# Fitting a nanobody to a LuxR family regulator

How can a binder cover an oily patch of protein while accommodating the charged side chains around it? Burying hydrocarbon is favorable, but taking water away from a charge is costly unless a partner replaces it. This site poses that problem, with leucines and aromatic rings lying among lysines and glutamates on a mostly helical surface. The target is a LuxR family transcriptional regulator from Enterobacterales, and the binder is a nanobody.

Target sequence: MNIENKHLELSCSGFGDKFLKYFDWNDIDVTYSRVDLINHSVRTISSNYNWVLMVWDDDLDKKVKERLIPGIQYWNNYSAEFQKTLSKTDKKEMKVDFCTQYGGVYEITSINSRKKFSSNELLELYKLRAVISDYSQHVWKDNENIILPLRADISLSQQIEDNNRDILDFHHYMRFGNIRFTRKEMITIRLLLSHCRVKEISYIQGCSEATENKRILRIKEKLGCSYTSPSGLFQALKENGITLACLESLVSYP

Starting nanobody: AVQLQASGGGFVQPGGSLRLSCAASGFTSLFGEDGWFRQAPGKEREFVSSINRGGTATNYADSVKGRFTISRDNSKNTVYLQMNSLRAEDTATYYCAKITLYPDGSERYYWGQGTQVTVSS

Computed backbone of the complex, before any changes:
Amino acid sequence: MNIENKHLELSCSGFGDKFLKYFDWNDIDVTYSRVDLINHSVRTISSNYNWVLMVWDDDLDKKVKERLIPGIQYWNNYSAEFQKTLSKTDKKEMKVDFCTQYGGVYEITSINSRKKFSSNELLELYKLRAVISDYSQHVWKDNENIILPLRADISLSQQIEDNNRDILDFHHYMRFGNIRFTRKEMITIRLLLSHCRVKEISYIQGCSEATENKRILRIKEKLGCSYTSPSGLFQALKENGITLACLESLVSYP
Amino acid sequence: AVQLQASGGGFVQPGGSLRLSCAASGFTSLFGEDGWFRQAPGKEREFVSSINRGGTATNYADSVKGRFTISRDNSKNTVYLQMNSLRAEDTATYYCAKITLYPDGSERYYWGQGTQVTVSS
């Protein structure tokens, strides 16, 4: 692993500055990671670059499979190697992972804290994942220098099967005002909001890229933005109040 | 629900000092910013100062830098504005606000009732 990645260090500094007015960095660290089992890559960003270095120096990235369970998990429940690394920070009173899975892609928002959080405080953190994800994906967009290799040995087919319990299996449609989306359209929207590419989405949906592109066009038609760029689609989703938080009721939790 | 209660306004001569307080009750957010704003008669409400939850990041309008100091006491859930070297142009109704970040990226303001500060000779 290349610990001397100046692009990663600068991105972490920018993350810290972006959210400084909303967070107390003396009390917490926030780390956001995207683990891509399809392309065998990891992207990460944090308010604390030194914590990122510590996790990777201790090879915890090689053990990430324990963390790839949708829902809320505490580091106290992970293997001993995680406890050993956690002991190296004073923000260890609580270490929690919020994990969301979208096919072969996992997003983890992870918090180190000097204090235990109440249920209301955890809910606030949970709700802010969309803002953190959107900012982080913008930072990552034209910066291939911060893509890290996935060093964990994880079977994509096994991981997908283990996590294929989804509330969407019980719902055929979702409405946003007068707009109705099918189950497959809702899955595509959720994956687009997680910044998955058409290739990744088509793999997850079990269809060709051409079929998935037709579905994306249908979504755009329903939103009234048929001829816009991908950035125009994200803007239309945001303007219609369609966010990851709105779709979280569609995710099965442990 | 969050309730904000501002106090400490009054009459003062130029060069004098006042300390405003804003006590919050109810749900206390982990995230967000607390701020002071003011509105002079016939003018728009303007930013004065802000502070993050930890007290480590503060901002000031140029017109008050060096004279006003924002601070907080988390044990009392209270934010303060120490106003020194007051001038006639500081006369305004002062409002405290709690500013939160919503999942759609927008900021939402929760306002307290204003407290009057009058600086006159």

Every structure and every verdict on binding here came from computation, not from experiment. Residues are numbered sequentially along each chain, not by an antibody convention. Each variant was made from, and compared with, the best design so far, called the incumbent. CDR1, CDR2 and CDR3 are the nanobody's binding loops.

## 1. E33Y

The binder's Glu33, in CDR1, lay against target Lys21 and formed a salt bridge with it. With tyrosine there, the variant was a far better predicted binder and became the incumbent.

Tyr33 gave up the salt bridge but rested against both Lys21 and Tyr22 of the target. A lysine has a long hydrocarbon stem, and covering it together with a neighboring ring may have been worth more than the charge pair, especially as binder Glu107 also paired with Lys21.

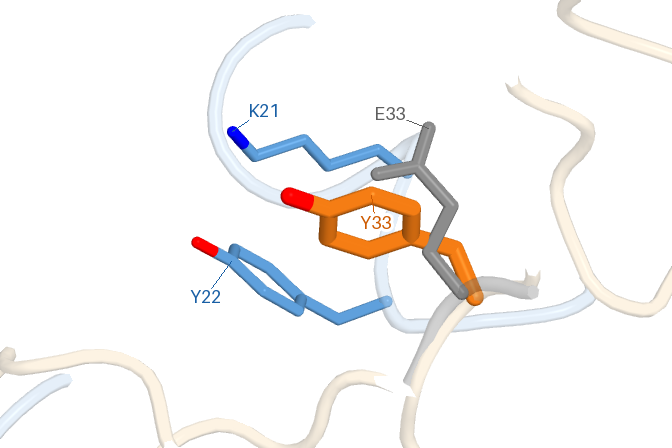
E33Y beside target Lys21 and Tyr22, with the old side chain gray, the new one orange and target residues blue. In every panel, a dashed line is a polar contact in that particular model; some don't hold up in repeat predictions, and the text doesn't count them.

## 2. L101Y

Leu101, in CDR3, sat among target Phe19, Tyr22 and Leu128. Changing it to tyrosine gave a far poorer predicted binder, so leucine stayed.

The variant could not be placed reliably on the target. One plausible reading is that this hydrophobic hollow had no room for a rigid ring with a polar tip.

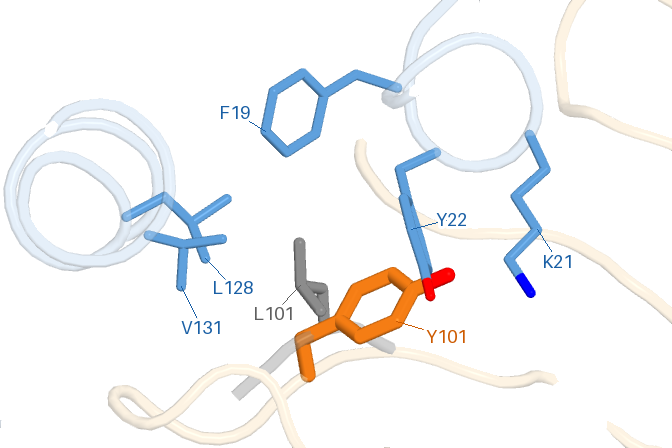
L101Y laid onto the earlier pose, near target Phe19, Tyr22, Leu128 and Val131.

## 3. D104G

Asp104, in CDR3, only grazed target Val131 and Lys238. The glycine variant was about as good a predicted binder as the incumbent, and the change was not kept.

Gly104 still brushed Val131. The aspartate side chain probably contributed little at this edge of the interface.

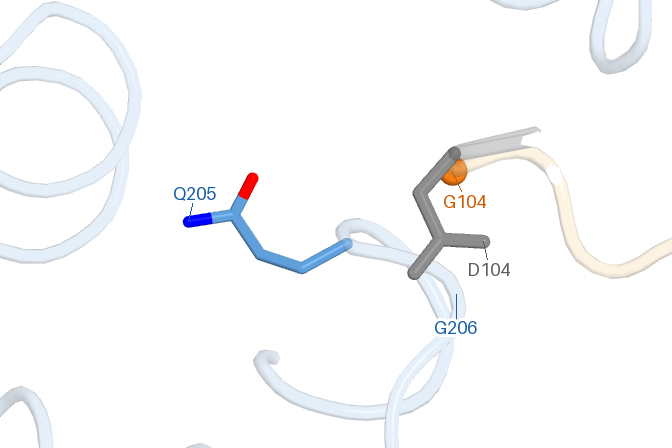
D104G with target Gln205 and Gly206.

## 4. G32W and E107V

Gly32, in CDR1, made a backbone-to-backbone hydrogen bond with target Tyr22. Glu107, in CDR3, leaned on and hydrogen-bonded to that same tyrosine while forming a salt bridge with target Lys21. Changing them to tryptophan and valine produced a far poorer predicted binder, and the incumbent stood.

No dependable arrangement of the complex emerged. Crowding at position 32 or loss of the polar contacts at 107 could have been responsible, and the pair could not distinguish these.

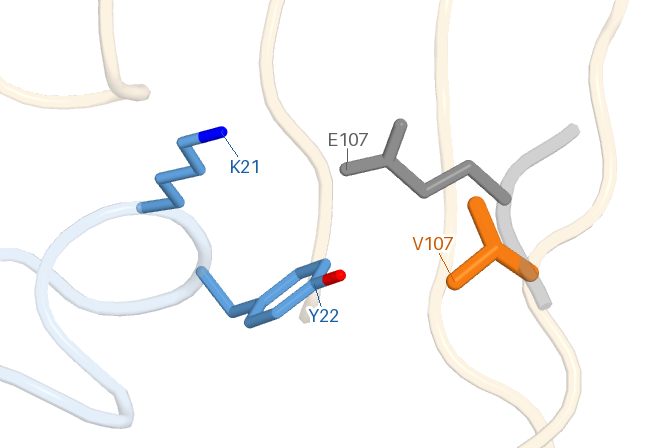
E107V with target Lys21 and Tyr22.

## 5. E107L

Here binder Glu107, the partner of target Lys21 and Tyr22, was changed alone, to leucine. This was a far poorer predicted binder and was set aside.

Leu107 still lay against Tyr22, but the salt bridge and hydrogen bond were gone. The carboxylate therefore seemed to matter, perhaps because Lys21 had no other acidic partner on the binder once Glu33 had been replaced.

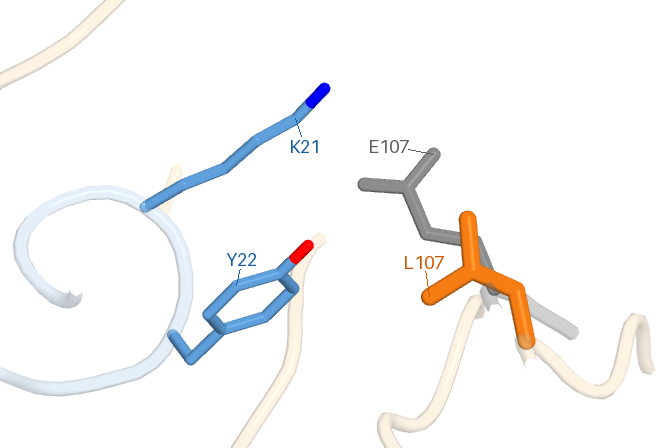
E107L with target Lys21 and Tyr22.

## 6. S29K and F31V

In CDR1, Ser29 made only glancing contact with target Glu124, while Phe31 rested on target Phe23, Glu124, Leu125 and Leu128. Lysine and valine in their places made a better predicted binder, and both were carried forward.

Lys29 lay along Glu124, although no salt bridge was modelled. Val31 touched target Tyr22, Phe23, Glu124 and Leu128, and its backbone hydrogen-bonded to Glu124. Binder Leu30 now reached Leu125. A smaller residue at 31 may have let the loop settle more snugly, but neither change was tested alone.

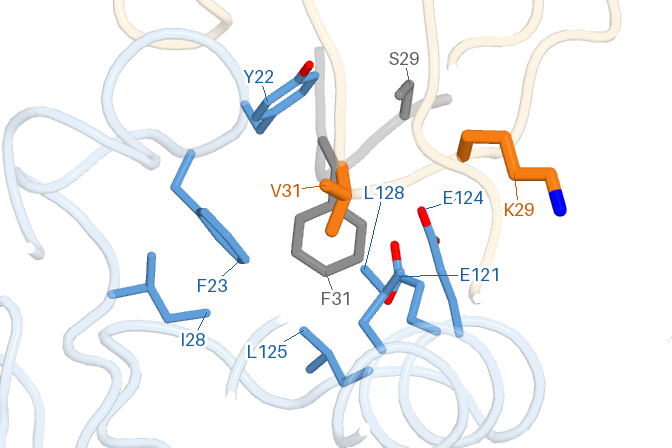
S29K and F31V among target Tyr22, Phe23, Glu124, Leu125 and Leu128.

## 7. N52F and L101M

Asn52, in CDR2, hydrogen-bonded to the backbone of target Leu20 and lay against Lys21, while binder Leu101 contacted target Tyr22 and Leu128. With phenylalanine and methionine substituted, the variant was a far poorer predicted binder and was dropped.

Its position on the target was uncertain. A phenylalanine side chain cannot form asparagine's hydrogen bond, and methionine is more flexible than leucine, so either change could have hurt.

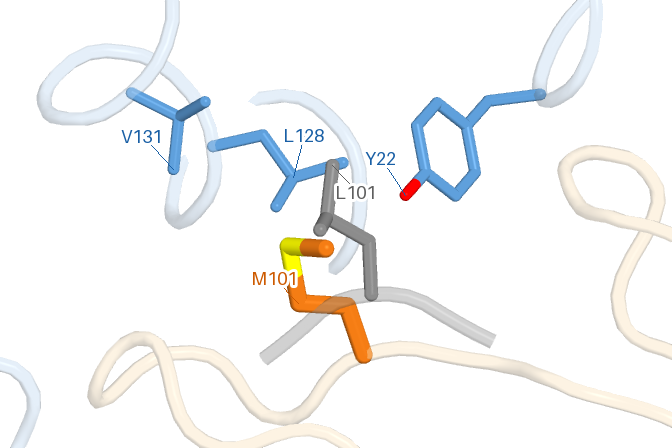
L101M laid onto the earlier pose, near target Tyr22, Leu128 and Val131.

## 8. G54E and D104Q

Gly54, in CDR2, skimmed target Asp24, and binder Asp104 lightly touched target Val131 and Lys238. Introducing glutamate and glutamine yielded a far poorer predicted binder, leaving the incumbent in place.

Glu54 found no consistent partner, and Gln104 just reached target Asn213. The nanobody shifted, so that its Leu30 no longer rested on target Phe117, nor its Glu107 on Tyr22. Repulsion between Glu54 and Asp24 is a possible cause, though the glutamine cannot be excluded.

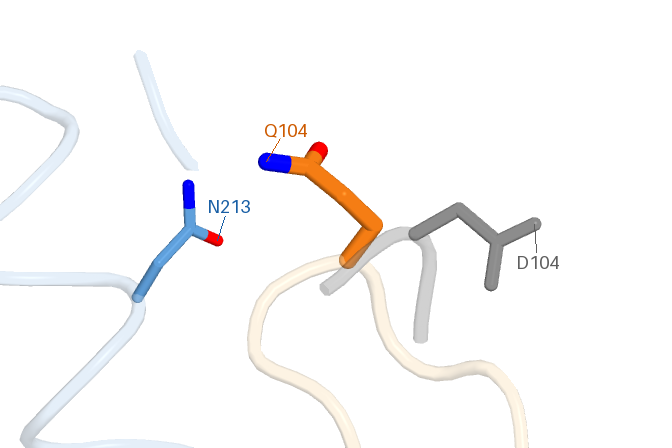
D104Q with target Asn213.

## 9. Y102E

Tyr102, in CDR3, had only faint contact with target Leu128 and Val131. Glutamate here gave a better predicted binder, which became the incumbent.

Glu102 was just as peripheral, so its own contacts did not explain the gain. Its neighbor Leu101 regained contact with target Phe19, which suggests a small adjustment of the loop.

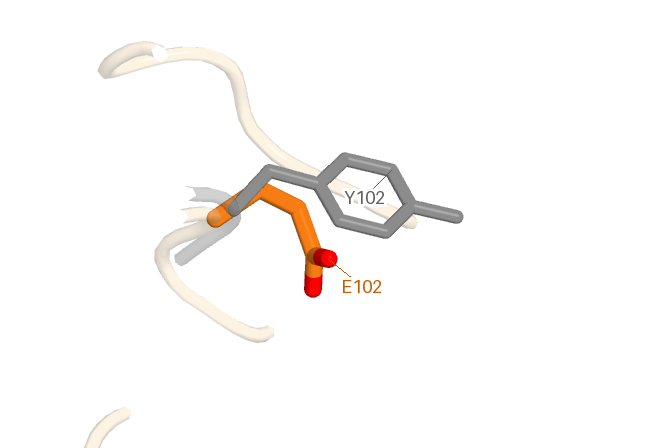
Y102E, with no target residue close enough to be drawn.

## 10. G32D

Binder Gly32, whose backbone bonded to that of target Tyr22, was changed to aspartate. The result was a far poorer predicted binder, and glycine was retained.

The nanobody sat differently, with Asp32 forming a salt bridge to target Lys127. The original arrangement may have been unable to house a carboxylate there. An attractive new contact can thus accompany a poorer interface overall.

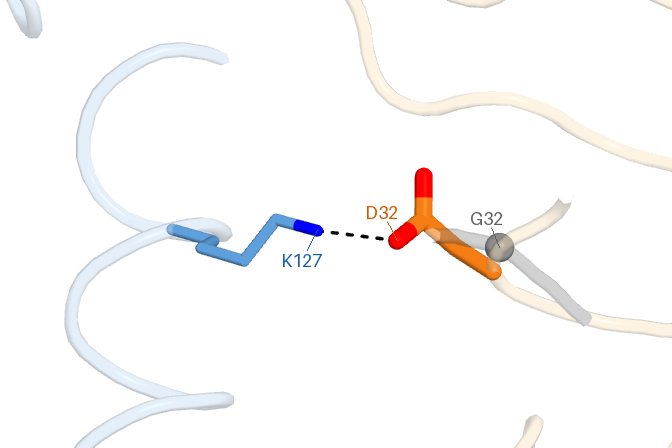
G32D with target Lys127.

## 11. G32R

The same glycine, next to target Tyr22, was changed to arginine. This variant was also a far poorer predicted binder and was discarded.

It had no well-defined placement on the target. Since both signs of charge had fared badly, limited space or the cost of burying any charge seemed the likelier explanation.

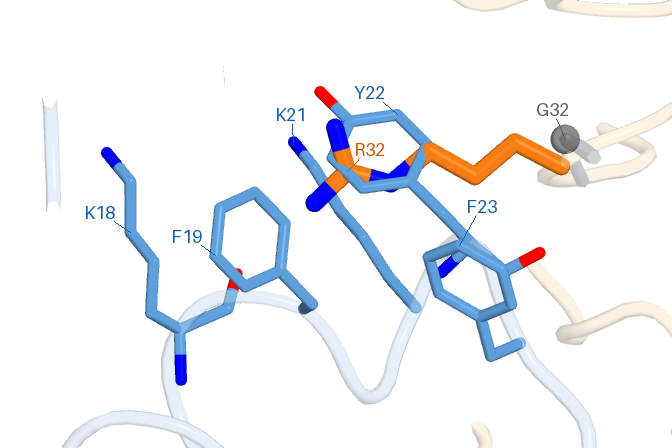
G32R laid onto the earlier pose, near target Lys18, Phe19, Lys21, Tyr22 and Phe23.

## 12. Y33H and G54Y

Binder Tyr33 covered target Lys21 and Tyr22, and binder Gly54 lay just within reach of target Asp24. Histidine at 33 with tyrosine at 54 made a far poorer predicted binder, so neither was kept.

His33 retained the same partners and Tyr54 settled against Asp24, so the contacts did not account for the loss. A smaller ring at 33 or reduced backbone freedom at 54 might have contributed.

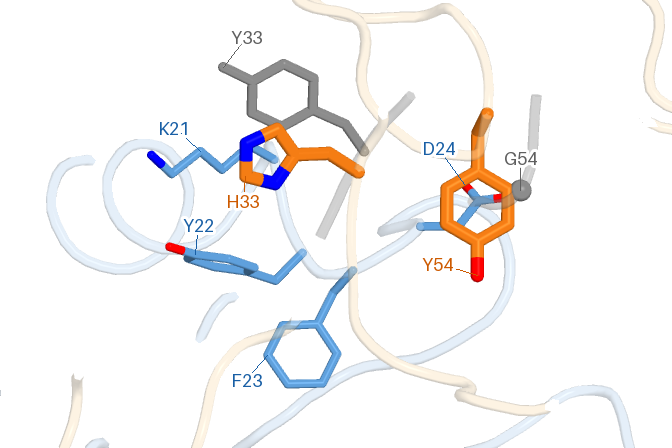
Y33H and G54Y with target Lys21, Tyr22, Phe23 and Asp24.

## 13. G32S

Serine replaced binder Gly32, the backbone partner of target Tyr22. The variant was a comparable predicted binder, and the incumbent kept its glycine.

Ser32 made only light contact with target Lys21 and Tyr22, and the backbone hydrogen bond was no longer evident. Set beside aspartate and arginine, this suggested that staying small and uncharged mattered more than that particular bond.

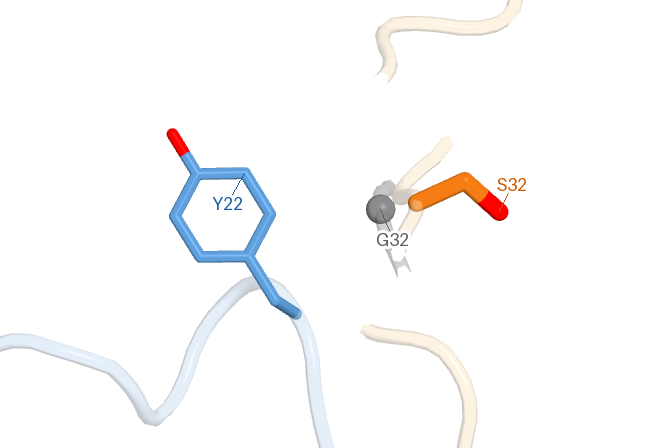
G32S with target Tyr22.

## 14. K29S and V31P

Binder Lys29 lay along target Glu124. Binder Val31 contacted target Tyr22, Phe23, Glu124 and Leu128, with a backbone hydrogen bond to Glu124. Changing them to serine and proline gave a poorer predicted binder, which was not carried forward.

Ser29 hydrogen-bonded to target Glu121, but Pro31 kept only Phe23 and Leu128. Binder Leu30 came to rest against Glu124 while losing its backbone bond to it and its contacts with target Phe117 and Leu125. Proline has no backbone NH to donate and may have disturbed the loop's fit, although its effect was not isolated.

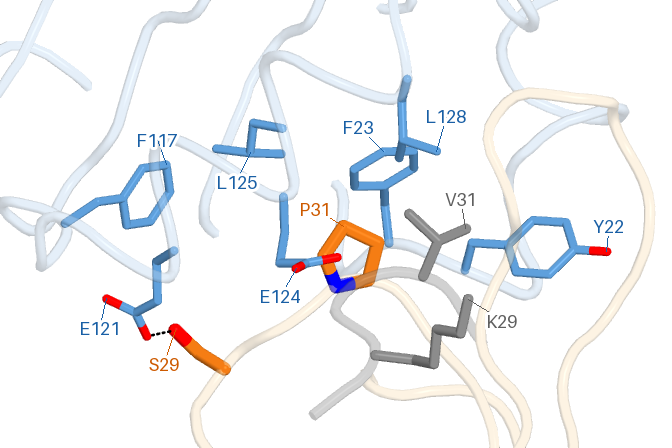
K29S and V31P among target Phe23, Phe117, Glu121, Glu124 and Leu128.

## 15. Y33L and L101V

Binder Tyr33 rested on target Lys21 and Tyr22, and binder Leu101 on target Phe19, Tyr22 and Leu128. The variant with leucine and valine, respectively, was a far poorer predicted binder, and the incumbent remained.

Leu33 kept the same neighbors, Val101 lost Phe19, and binder Asp104 gained contact with target Lys238. Both new side chains were smaller, so either may have filled its space less completely.

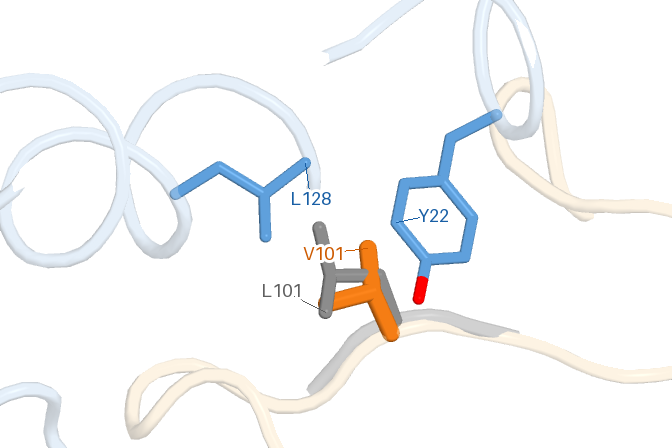
L101V with target Tyr22 and Leu128.

## 16. Y33W and G105T

Tryptophan replaced binder Tyr33, which lay over target Lys21 and Tyr22, and threonine replaced CDR3's Gly105, which grazed target Val131. Together they made a far poorer predicted binder and were dropped.

No trustworthy model of the complex resulted. The larger ring may not have fitted, or threonine may have strained a loop shape that glycine allowed.

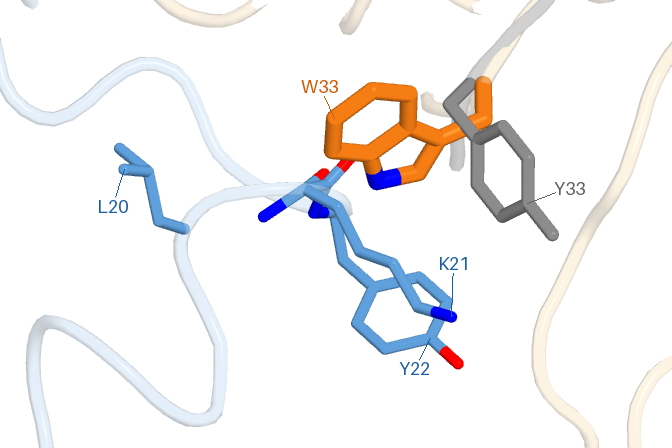
Y33W laid onto the earlier pose, near target Leu20, Lys21 and Tyr22.

## 17. L101F and E107Q

Binder Leu101 nestled among target Phe19, Tyr22 and Leu128, while binder Glu107 made its polar contacts with target Lys21 and Tyr22. With phenylalanine and glutamine, the variant was a far poorer predicted binder, and the incumbent held.

The binding geometry was unresolved. A ring at 101 and a loss of charge at 107 had each fared badly before, in L101Y and E107L, so both changes were plausible causes.

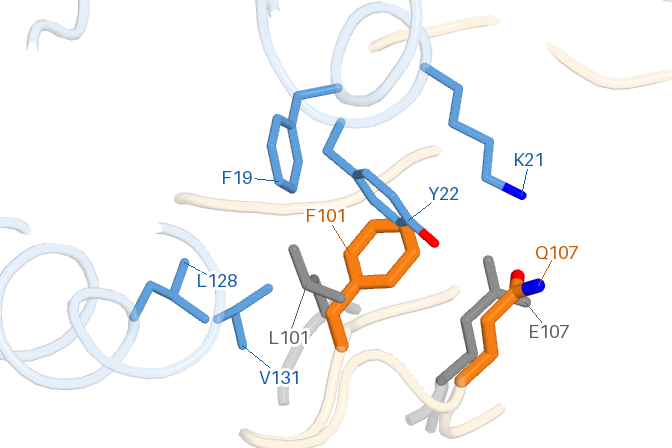
L101F and E107Q laid onto the earlier pose, near target Phe19, Lys21, Tyr22 and Leu128.

## What this target wants from a binder

The best design was variant 9, carrying S29K, F31V, E33Y and Y102E. It was a far better predicted binder than the start, and its interface was modelled with confidence.

Final nanobody: AVQLQASGGGFVQPGGSLRLSCAASGFTKLVGYDGWFRQAPGKEREFVSSINRGGTATNYADSVKGRFTISRDNSKNTVYLQMNSLRAEDTATYYCAKITLEPDGSERYYWGQGTQVTVSS

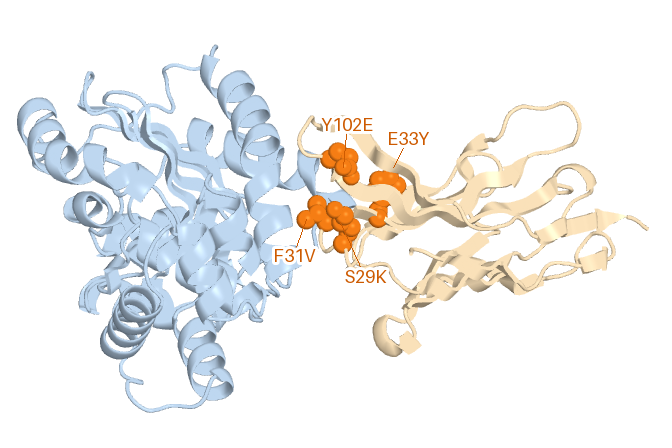
The final complex, with the target pale blue, the binder pale orange and the side chains that differ from the start as orange spheres.

The predictions favor a CDR1 that lays hydrophobic Leu30 and Val31 across target Phe23, Phe117, Leu125 and Leu128 while offering backbone hydrogen bonds to Glu124. Valine's benefit was seen only together with Lys29. In CDR3, they favor leucine at 101 for the hollow formed by target Phe19, Tyr22 and Leu128, and glutamate over tyrosine at 102, for reasons that remain unclear.

Around target Lys21 and Tyr22, the preferred arrangement combines a tyrosine ring at binder position 33, a carboxylate at 107 and a small, uncharged residue at 32. Binder Asn52 adds a hydrogen bond to the backbone of target Leu20. Binder Ala57 and Pro103 touch target Leu20 and Lys127, respectively, but were never varied.

The single changes argue against a charge at 32, tyrosine at 101 and a hydrocarbon in place of the acid at 107. The paired changes add less certain warnings against proline at 31, other replacements for Tyr33, Asn52 or Leu101, and side chains on the loop glycines at 54 and 105. Overall, the predictions favor closely fitted hydrophobic side chains, with polar partners preserved for target Lys21 and Glu124.